The target is the AraC effector-binding domain-containing protein from Actinomycetota.

Target sequence, possibly a single domain of the protein: MSEYLIETRRVQPRSLLCKVVICTEEERPRAVQEAIAEVAAYLEEYRVEPFGPAVAIYHSTIAGLMELEVGFPLEYVFPGRGRLRESELPSGAVAWTCHVGPHENLQEAYQAISLWALQTGHDLAGPPWDSYVSDPLQVRDVSRLVTEVYWPLR

Starting minibinder sequence: GKKEKEDEIFDRLLALMRAIKKDAEDKLEKALEKGEITETEESIAEQAPYMNFMPESAVKSVLEKSANEILAKIVRDAAEKGERLVKEFFAAN

Predicted structure:
């Protein structure tokens, strides 16, 4: 059994440059890594420095297909190109926890947040998101990956 | 070209997924307005797509623990409609 320390936090508004991804749960790790690499390459081409780790925002899962926004927070709005678009992270009150280990087990962190919300009387909003504190393109030992997870509160 | 057709199919799939989600959200909002569900029940139901990375069966399990049969029907119908429409989309494309 994994135990998660869940905290409430307040996050500030933040611009996002991202790619919209549709994938299955099985495809998700590869699809997210490919999207991160694409956005990172675009930002490097224009010498724009990210304002933090890459993120994946979970907008929906319908019939086994997930809609994600995957990209980097930015200090200022920077225009997209092609399939890359301007967006923003959710802001306001959030439930937060830290997941250490493989991304395939991230659902455990979100399940812990949902149980915590029911037990404490918080109402969840959406969309939740991952912040990849350990860059999955650089960290090969998946047991060492550090991912923060955020779920907006009403 | 091939890339342009793939982009068109992607955009149509995305629009379909968003329409399915919007339809479910609208039904939940109407049920809330009629007093058939509570704000907390609406909140839980609207988060079902976000709670997961999990199969739709896990979503149903969370909401079936609720005693509110109106809520459970809305969520179940939305899940069944979503599965049917997405399957039909891939059969046609």
């Amino acid at each position: 059994m994994s135990e998660y320390l869940i905290e409430t936090r307040r996050v500030q508004p933040r611009s996002l440059l991202c790619k919209v991804v549709i994938c299955t749960e099985e495809e998700r790790p590869r699809a997210v890594q490919e999207a991160i690499a694409e956005v990172a390459a675009y930002l490097e081409e224009y010498r724009v420095e990210p304002f933090g780790p890459a993120v994946a925002i979970y907008h929906s899962t319908i019939a086994g297909l997930m809609e994600l926004e995957v990209g980097f927070p930015l200090e200022y709005v920077f225009p997209g190109r092609g399939r890359l678009r301007e967006s923003e992270l959710p802001s306001g009150a959030v439930a937060w926890t830290c997941h250490v280990g493989p991304h395939e087990n991230l659902q455990e962190a979100y399940q812990a947040i949902s149980l915590w919300a029911l037990q404490t009387g918080h109402d969840l909003a959406g969309p939740p998101w991952d912040s990849y504190v350990s860059d999955p393109l650089q960290v090969r030992d998946v047991s060492r990956l550090v991912t923060e997870v955020y779920w907006p509160l009403r | 070209g091939k890339k342009e057709k793939e982009d068109e199919i992607f955009d149509r799939l995305l629009a379909l997924m968003r329409a399915i989600k919007k339809d479910a959200e609208d039904k939940l909002e109407k049920a809330l307005e009629k007093g058939e569900i509570t704000e907390t029940e609406e909140s839980i139901a609207e988060q079902a797509p976000y709670m997961n990375f999990m199969p739709e069966s896990a979503v149903k399990s969370v909401l079936e623990k609720s005693a509110n049969e109106i809520l459970a029907k809305i969520v179940r119908d939305a899940a069944e409609k979503g599965e049917r429409l997405v399957k039909e989309f891939f059969a046609a494309n």

Every structure and outcome here is a computer prediction of how the two proteins meet, and none is an experimental measurement.

The first step makes three replacements in the binder: M17L, P49F and N52P. M17, on helix 1, rests against the target's I22 and L65. P49, on helix 2, meets target S60, and N52, in the following loop, grazes target T61 and M66. Predicted binding is improved, and this becomes the working design. L17 keeps both neighbors and adds target I62, F49 forms a backbone-to-backbone hydrogen bond with target T61, and P52 settles against target Y58, T61 and M66. Nearby, binder Q47 and M51 pick up target S114 and Y110, respectively. Leucine may suit the nonpolar patch and proline may steady the loop, but no single replacement can take the credit.

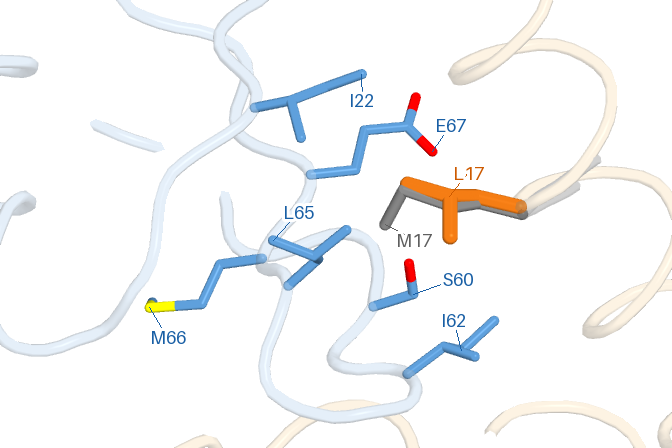
M17L near target I22, I62 and L65, with the old side chain in gray, the new one in orange and target residues in blue. Each close-up shows one of several predicted models, with close polar atoms joined by dashes; the text follows the consensus of the predictions, so the two can differ.

Next comes A78F on helix 4, where the alanine has no lasting contact with the target. The replacement improves predicted binding and joins the working design. F78 reaches target I62, while binder K21 loses a contact with target S60. The ring probably bridges a gap that alanine's methyl group cannot, covering more of a hydrophobic side chain that binder L17 and I20 also touch.

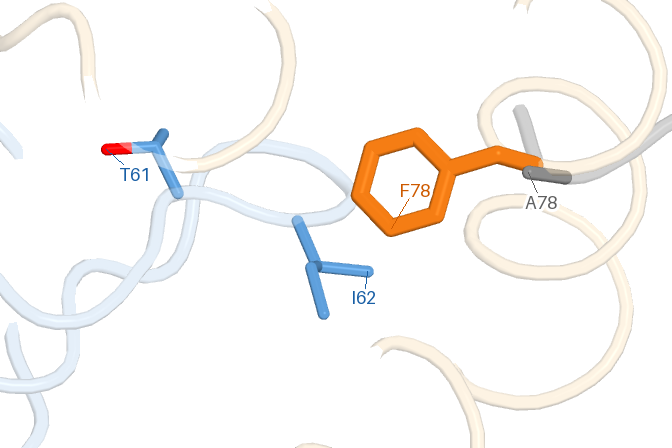
A78F beside target T61 and I62.

The third step combines D7S, K21S and E83L. On helix 1, D7 forms a salt bridge with target R83, and K21 donates a hydrogen bond to the backbone of target H59. Binder E83, on helix 4, lies against target A63. Predicted binding is reduced, so the working design stays as it is. S7 still hydrogen-bonds to the arginine but cannot pair with its charge. S21 loses the bond to H59 and only brushes target S60 and I62, and L83 hardly reaches A63. The lost polar interactions are a plausible cause, though the three effects cannot be separated.

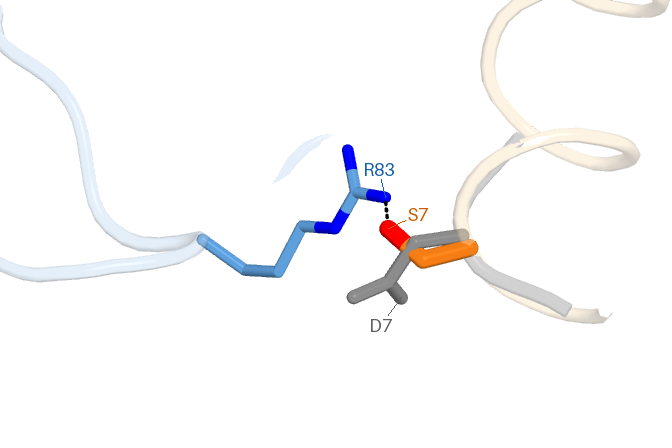
D7S next to target R83.

E36L, F53L and M54N all fall in the binder's loops. E36 has no regular partner, F53 spreads across target E25, R28, Y58, L106, Q107 and Y110, and M54 skims target E25 and Q107. Predicted binding is essentially unchanged, and the replacements are not kept. L53 retains only E25, neither L36 nor N54 engages the target, and binder K65 gains a hydrogen bond to target S114. The phenylalanine may contribute less than its broad footprint suggests.

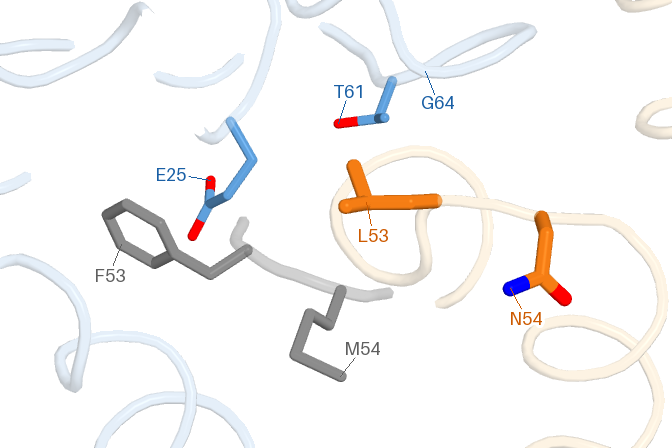
F53L and M54N near target E25, T61 and G64, with the old binder overlaid on the new pose.

The following step tries L17Y, K21V and E56L. L17 sits against target I22 and I62, K21 bonds to the backbone of target H59, and E56, on helix 3, makes no consistent contact. This time predicted binding is sharply reduced, and the set is dropped. Y17 leaves I22 and hydrogen-bonds to the target backbone at S60, T61, I62, L65 and E67. V21 touches S60 and I62 but cannot make lysine's bond. Binder L13 also loses target L65, and binder E83 loses target A63. The bulky tyrosine may wedge its neighbors away, a cost that new hydrogen bonds need not repay.

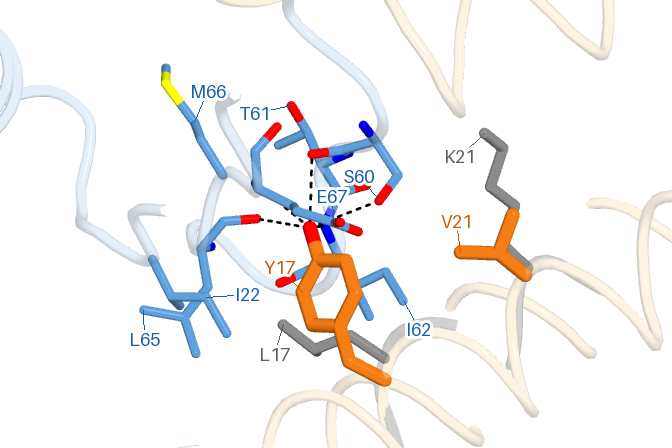
L17Y and K21V among target I22, S60, I62, L65 and E67.

Another step pairs L17R with F10Y and E83L. Beforehand, L17 touches target I22 and I62, F10 on helix 1 covers target V20 and I22, and E83 meets target A63. The result is reduced predicted binding, and nothing is carried forward. R17 gives up I22, forming a salt bridge with target E67 and hydrogen bonds with target S60 and the L65 backbone. Y10 bonds to the backbone of V20, and L83 stays on A63. Binder L13 again loses L65, and binder D7 loses its backbone hydrogen bond to target R83. A long, charged side chain in a nonpolar patch is a likely contributor.

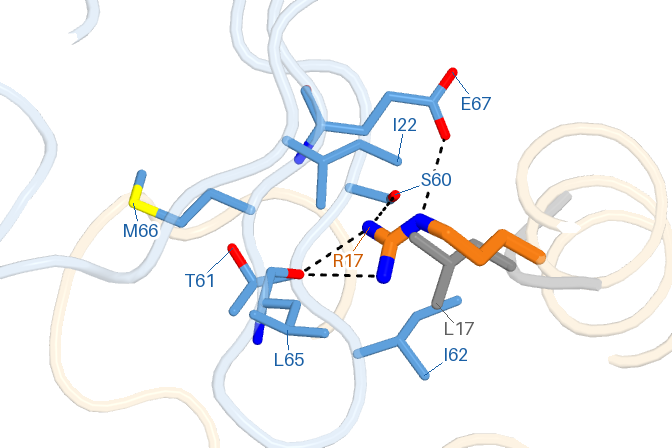
L17R with target I22, S60, I62, L65 and E67.

M51L alters a single loop residue, a methionine that leans on target Y110 and W151. It leaves predicted binding about the same, and the working design keeps methionine. L51 holds both aromatic partners and adds target Y58 and P128, while binder E46 loses its salt bridge to target R154. Either hydrophobic side chain seems to serve this aromatic surface.

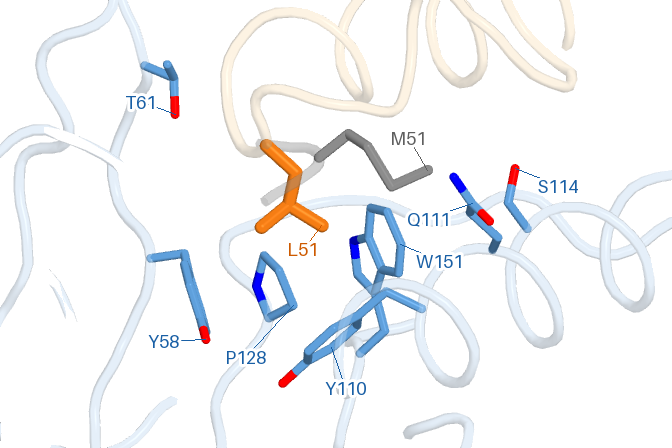
M51L amid target Y58, Y110, P128 and W151.

Three charged residues change together in R18E, E42H and E46T. R18, on helix 1, pairs with target E67 while lying near the positive target R85. E42 and E46, on helix 2, both pair with target R154. Predicted binding shows no clear change, and the set is left behind. E18 now faces the like charge of E67, H42 rests on R154, and T46 touches target A125. Binder E29 and E39 take up salt bridges with R154, although hydrogen bonds to target D123 and T61 disappear. Other acidic residues can apparently stand in around R154, which may cushion the change.

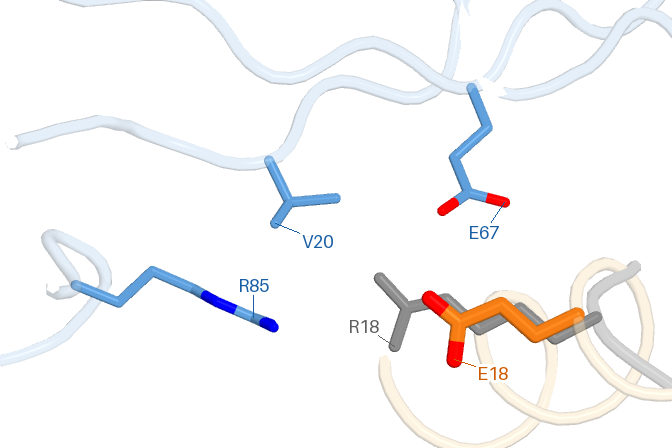
R18E near target V20, E67 and R85.

F53L now comes alone, removing the loop ring that contacts target E25, R28, Y58, L106, Q107 and Y110. Predicted binding is effectively unchanged, and F53 stays. The leucine touches only Q107. With no other replacement to compensate, this is more direct evidence that the ring's extensive contacts add little.

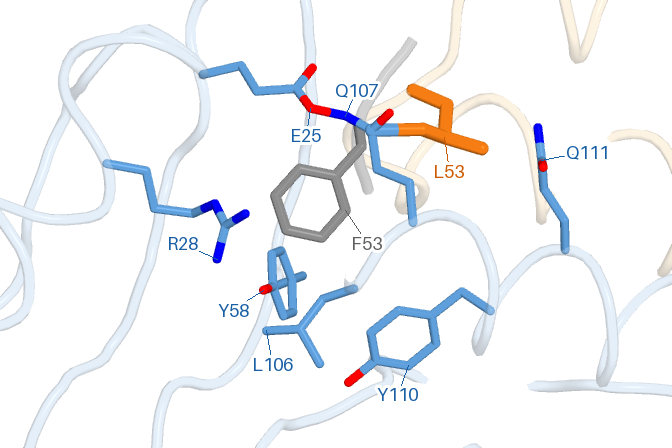
F53L with target E25, R28, Y58, Q107 and Y110.

On helix 1, L14F replaces a leucine nestled against target V20, I22 and E67. Predicted binding is reduced, so the leucine remains. F14 still meets V20 and E67 but no longer I22, and over on helix 2, binder E46 loses its salt bridge to target R154. Both side chains are hydrophobic, so shape is the likely issue: a flat, rigid ring may not fit where branched leucine does.

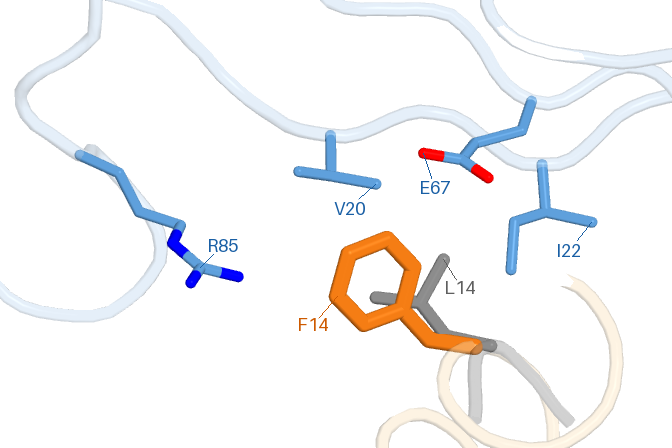
L14F beside target V20, I22, E67 and R85.

The next step brings L13I, F53S and M54S. L13, on helix 1, contacts target I22 and L65, F53 covers the surface around target Y58 and Y110, and M54 lightly touches target E25 and Q107. Together they leave predicted binding roughly unchanged and are not adopted. I13 keeps only L65, S53 just grazes target T61, and S54 has no stable partner. Meanwhile, binder F10 reaches target R83 and binder K65 bonds to target S114. Even small polar residues seem acceptable at these two loop positions.

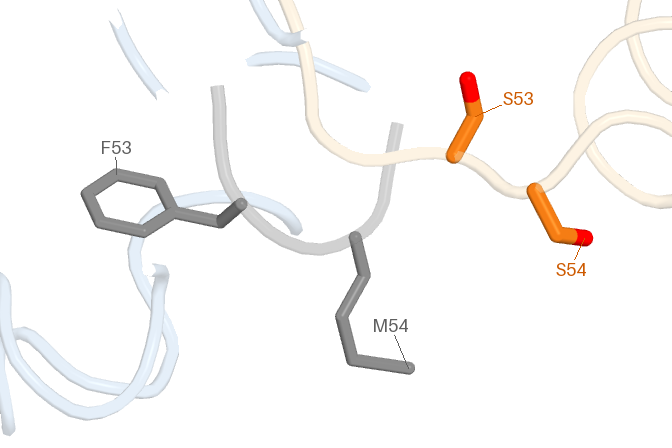
F53S and M54S, with the old binder overlaid on the new pose and no target residue close enough to draw.

L14D, L17F and E39S are then tried together. L14 touches target V20, I22 and E67, L17 touches target I22 and I62, and E39, on helix 2, lies near the similarly negative target D123. The combination reduces predicted binding and is discarded. D14 gains a salt bridge with target R85 but brings its charge close to E67, F17 lies against target I62, L65 and E67, and S39 hydrogen-bonds to D123 as binder T40 lets go of it. Neither 14 nor 17 now reaches I22, and binder L13 loses L65. Disrupted hydrophobic packing probably outweighs the new polar contacts.

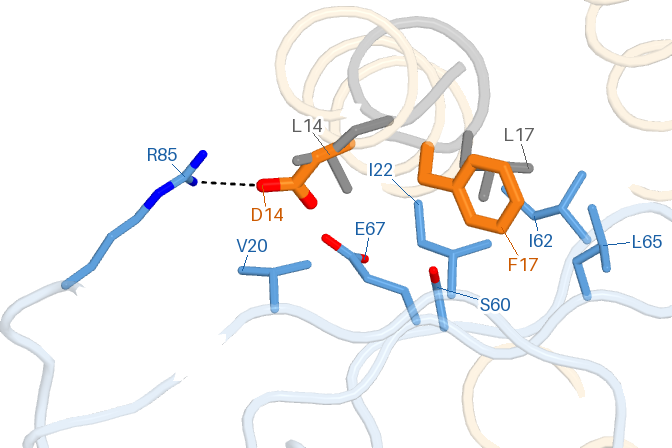
L14D and L17F among target V20, I22, I62, L65, E67 and R85.

E46V takes away a helix 2 glutamate that forms a salt bridge with target R154. Predicted binding holds about level, and the working design retains E46. The valine touches target A125 instead, while binder Q47 loses target W151 and binder F49 loses its backbone bond to target T61. This salt bridge appears dispensable, perhaps because binder E42 also pairs with R154.

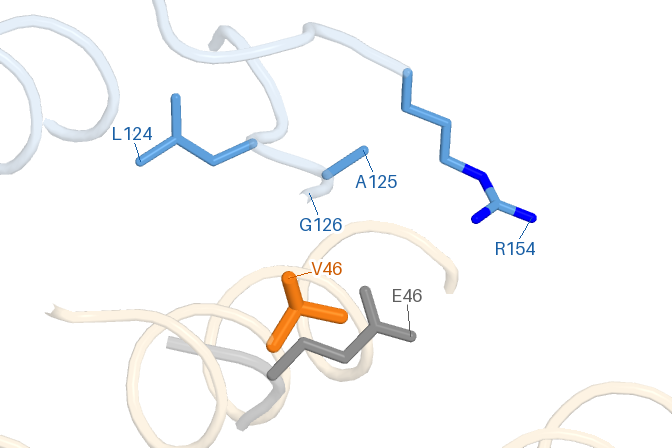
E46V near target L124, A125, G126 and R154.

A further step groups L13I, L17F and M54L. The two leucines share target I22, with L13 also on target L65 and L17 on target I62, while M54 skims target E25 and Q107. Predicted binding is greatly reduced, and none of the three is kept. F17 lies along target S60, I62, L65, M66 and E67, I13 scarcely reaches I22, and L54 brushes target Q111. On helix 4, binder E83 and F90 lose target A63 and L65. Since L13I and other replacements at 54 are tolerated in earlier steps, the ring at 17 is the main suspect, possibly made worse by isoleucine one turn away.

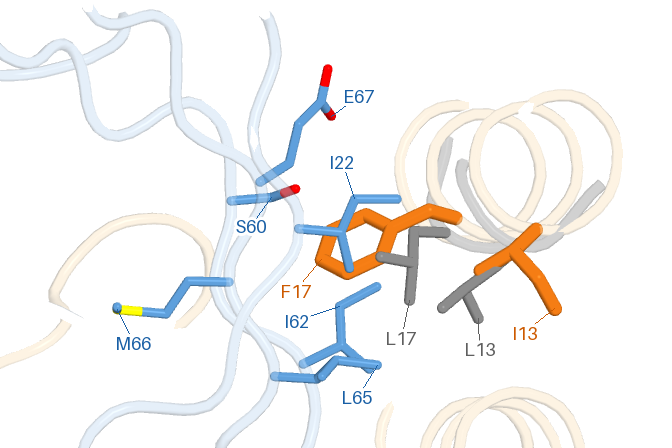
L17F and L13I with target I22, S60, I62, L65 and E67.

F10R puts a charged side chain on helix 1, where phenylalanine covers target V20 and I22. There is little change in predicted binding, and F10 is retained. R10 makes only glancing contact with I22, and binder D7 loses its backbone hydrogen bond to target R83. The contacts do not explain why these losses cost so little.

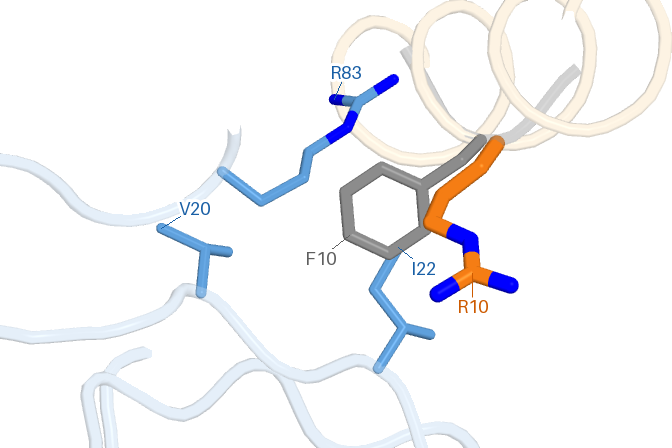
F10R beside target V20, I22 and R83.

M54N is made on its own, at the loop methionine that grazes target E25 and Q107. Predicted binding is practically unchanged, so the replacement is set aside. N54 stays faintly in touch with E25, binder M51 gains a backbone hydrogen bond to target T61, and binder K65 bonds to target S114. Position 54 probably engages the target too lightly for its identity to matter much.

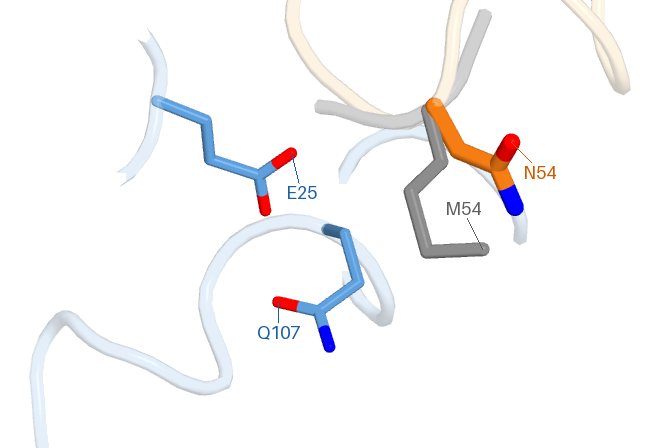
M54N near target E25 and Q107.

D7Y, P52L and F53H span helix 1 and the loop after helix 2. In the working design, D7 pairs with target R83, P52 rests on target Y58, Y110 and P128, and F53 covers the patch that includes target E25, R28 and Q107. Predicted binding comes out about the same, and the set is not taken up. Y7 lies against R83 without a salt bridge, L52 shifts to target E25, T61 and M66 with a backbone bond to T61, and H53 finds no steady partner. The loop seems able to rearrange at little cost, and the charge at 7 may be optional.

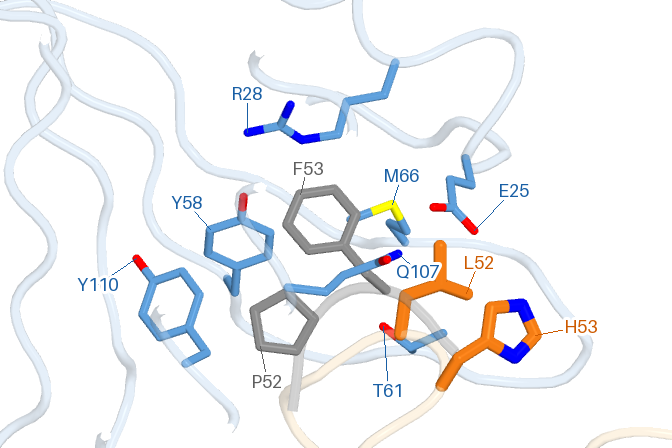
P52L and F53H near target E25, Y58, T61, M66 and Y110.

Q47E adds a negative charge on helix 2, where glutamine hydrogen-bonds to target S114 and touches target L124 and W151. The step leaves predicted binding essentially unchanged, and Q47 stays. E47 keeps the same contacts, while binder K65 gains a bond to S114 and binder F49 loses its backbone bond to target T61. Glutamate has nearly the same shape and also accepts hydrogen bonds, which likely explains the tolerance.

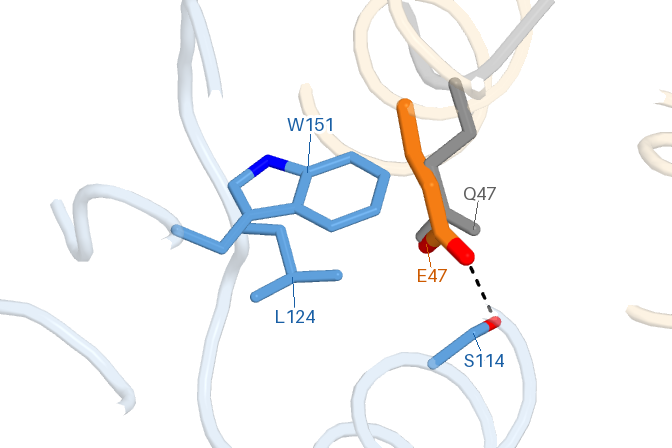
Q47E with target S114, L124 and W151.

The best design overall carries M17L, P49F, N52P and A78F. Its predicted binding is improved over the start, and its interface is modelled with confidence.

Final sequence: GKKEKEDEIFDRLLALLRAIKKDAEDKLEKALEKGEITETEESIAEQAFYMPFMPESAVKSVLEKSANEILAKIVRDFAEKGERLVKEFFAAN

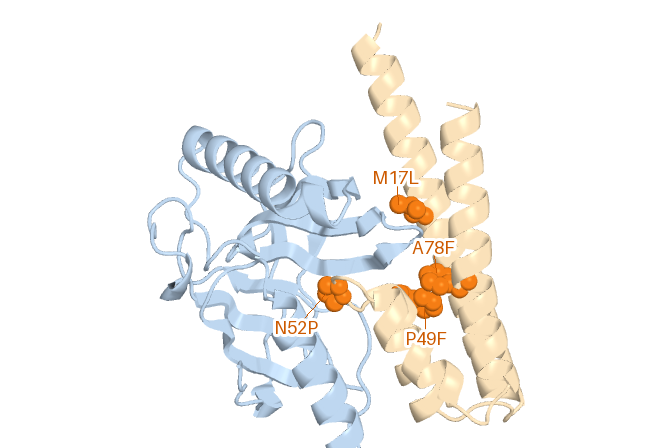
The whole final complex, with the target in pale blue, the binder in pale orange and side chains that differ from the start as orange spheres.

The predictions favor a binder that closely fits the target's hydrophobic patch of V20, I22, I62 and L65. Leucines at binder positions 14 and 17 appear central, supported by an aliphatic residue at 13. Phenylalanine at 78, reaching target I62, is the one replacement shown to improve predicted binding by itself. F49 and P52 are favored as a group with L17, though their separate contributions are unknown.

They disfavor aromatic or charged residues at 14 and 17. Every such variant loses that position's contact with target I22 and has reduced predicted binding, even when it gains hydrogen bonds or salt bridges, although only L14F is tested alone. Keeping binder K21 on the backbone of target H59 and binder E83 against target A63 is also prudent, since both are replaced only in combinations that reduce predicted binding.

Elsewhere the predictions are permissive. Binder position 47 accepts glutamine or glutamate beside target S114, and 51 accepts methionine or leucine against target Y110 and W151. Binder positions 10, 53 and 54 and the salt bridges from 18, 42 and 46 tolerate the replacements tried, with no clear gain. Side chains of the right size and shape around target I22 and I62 seem to matter more than extra contacts at these other sites.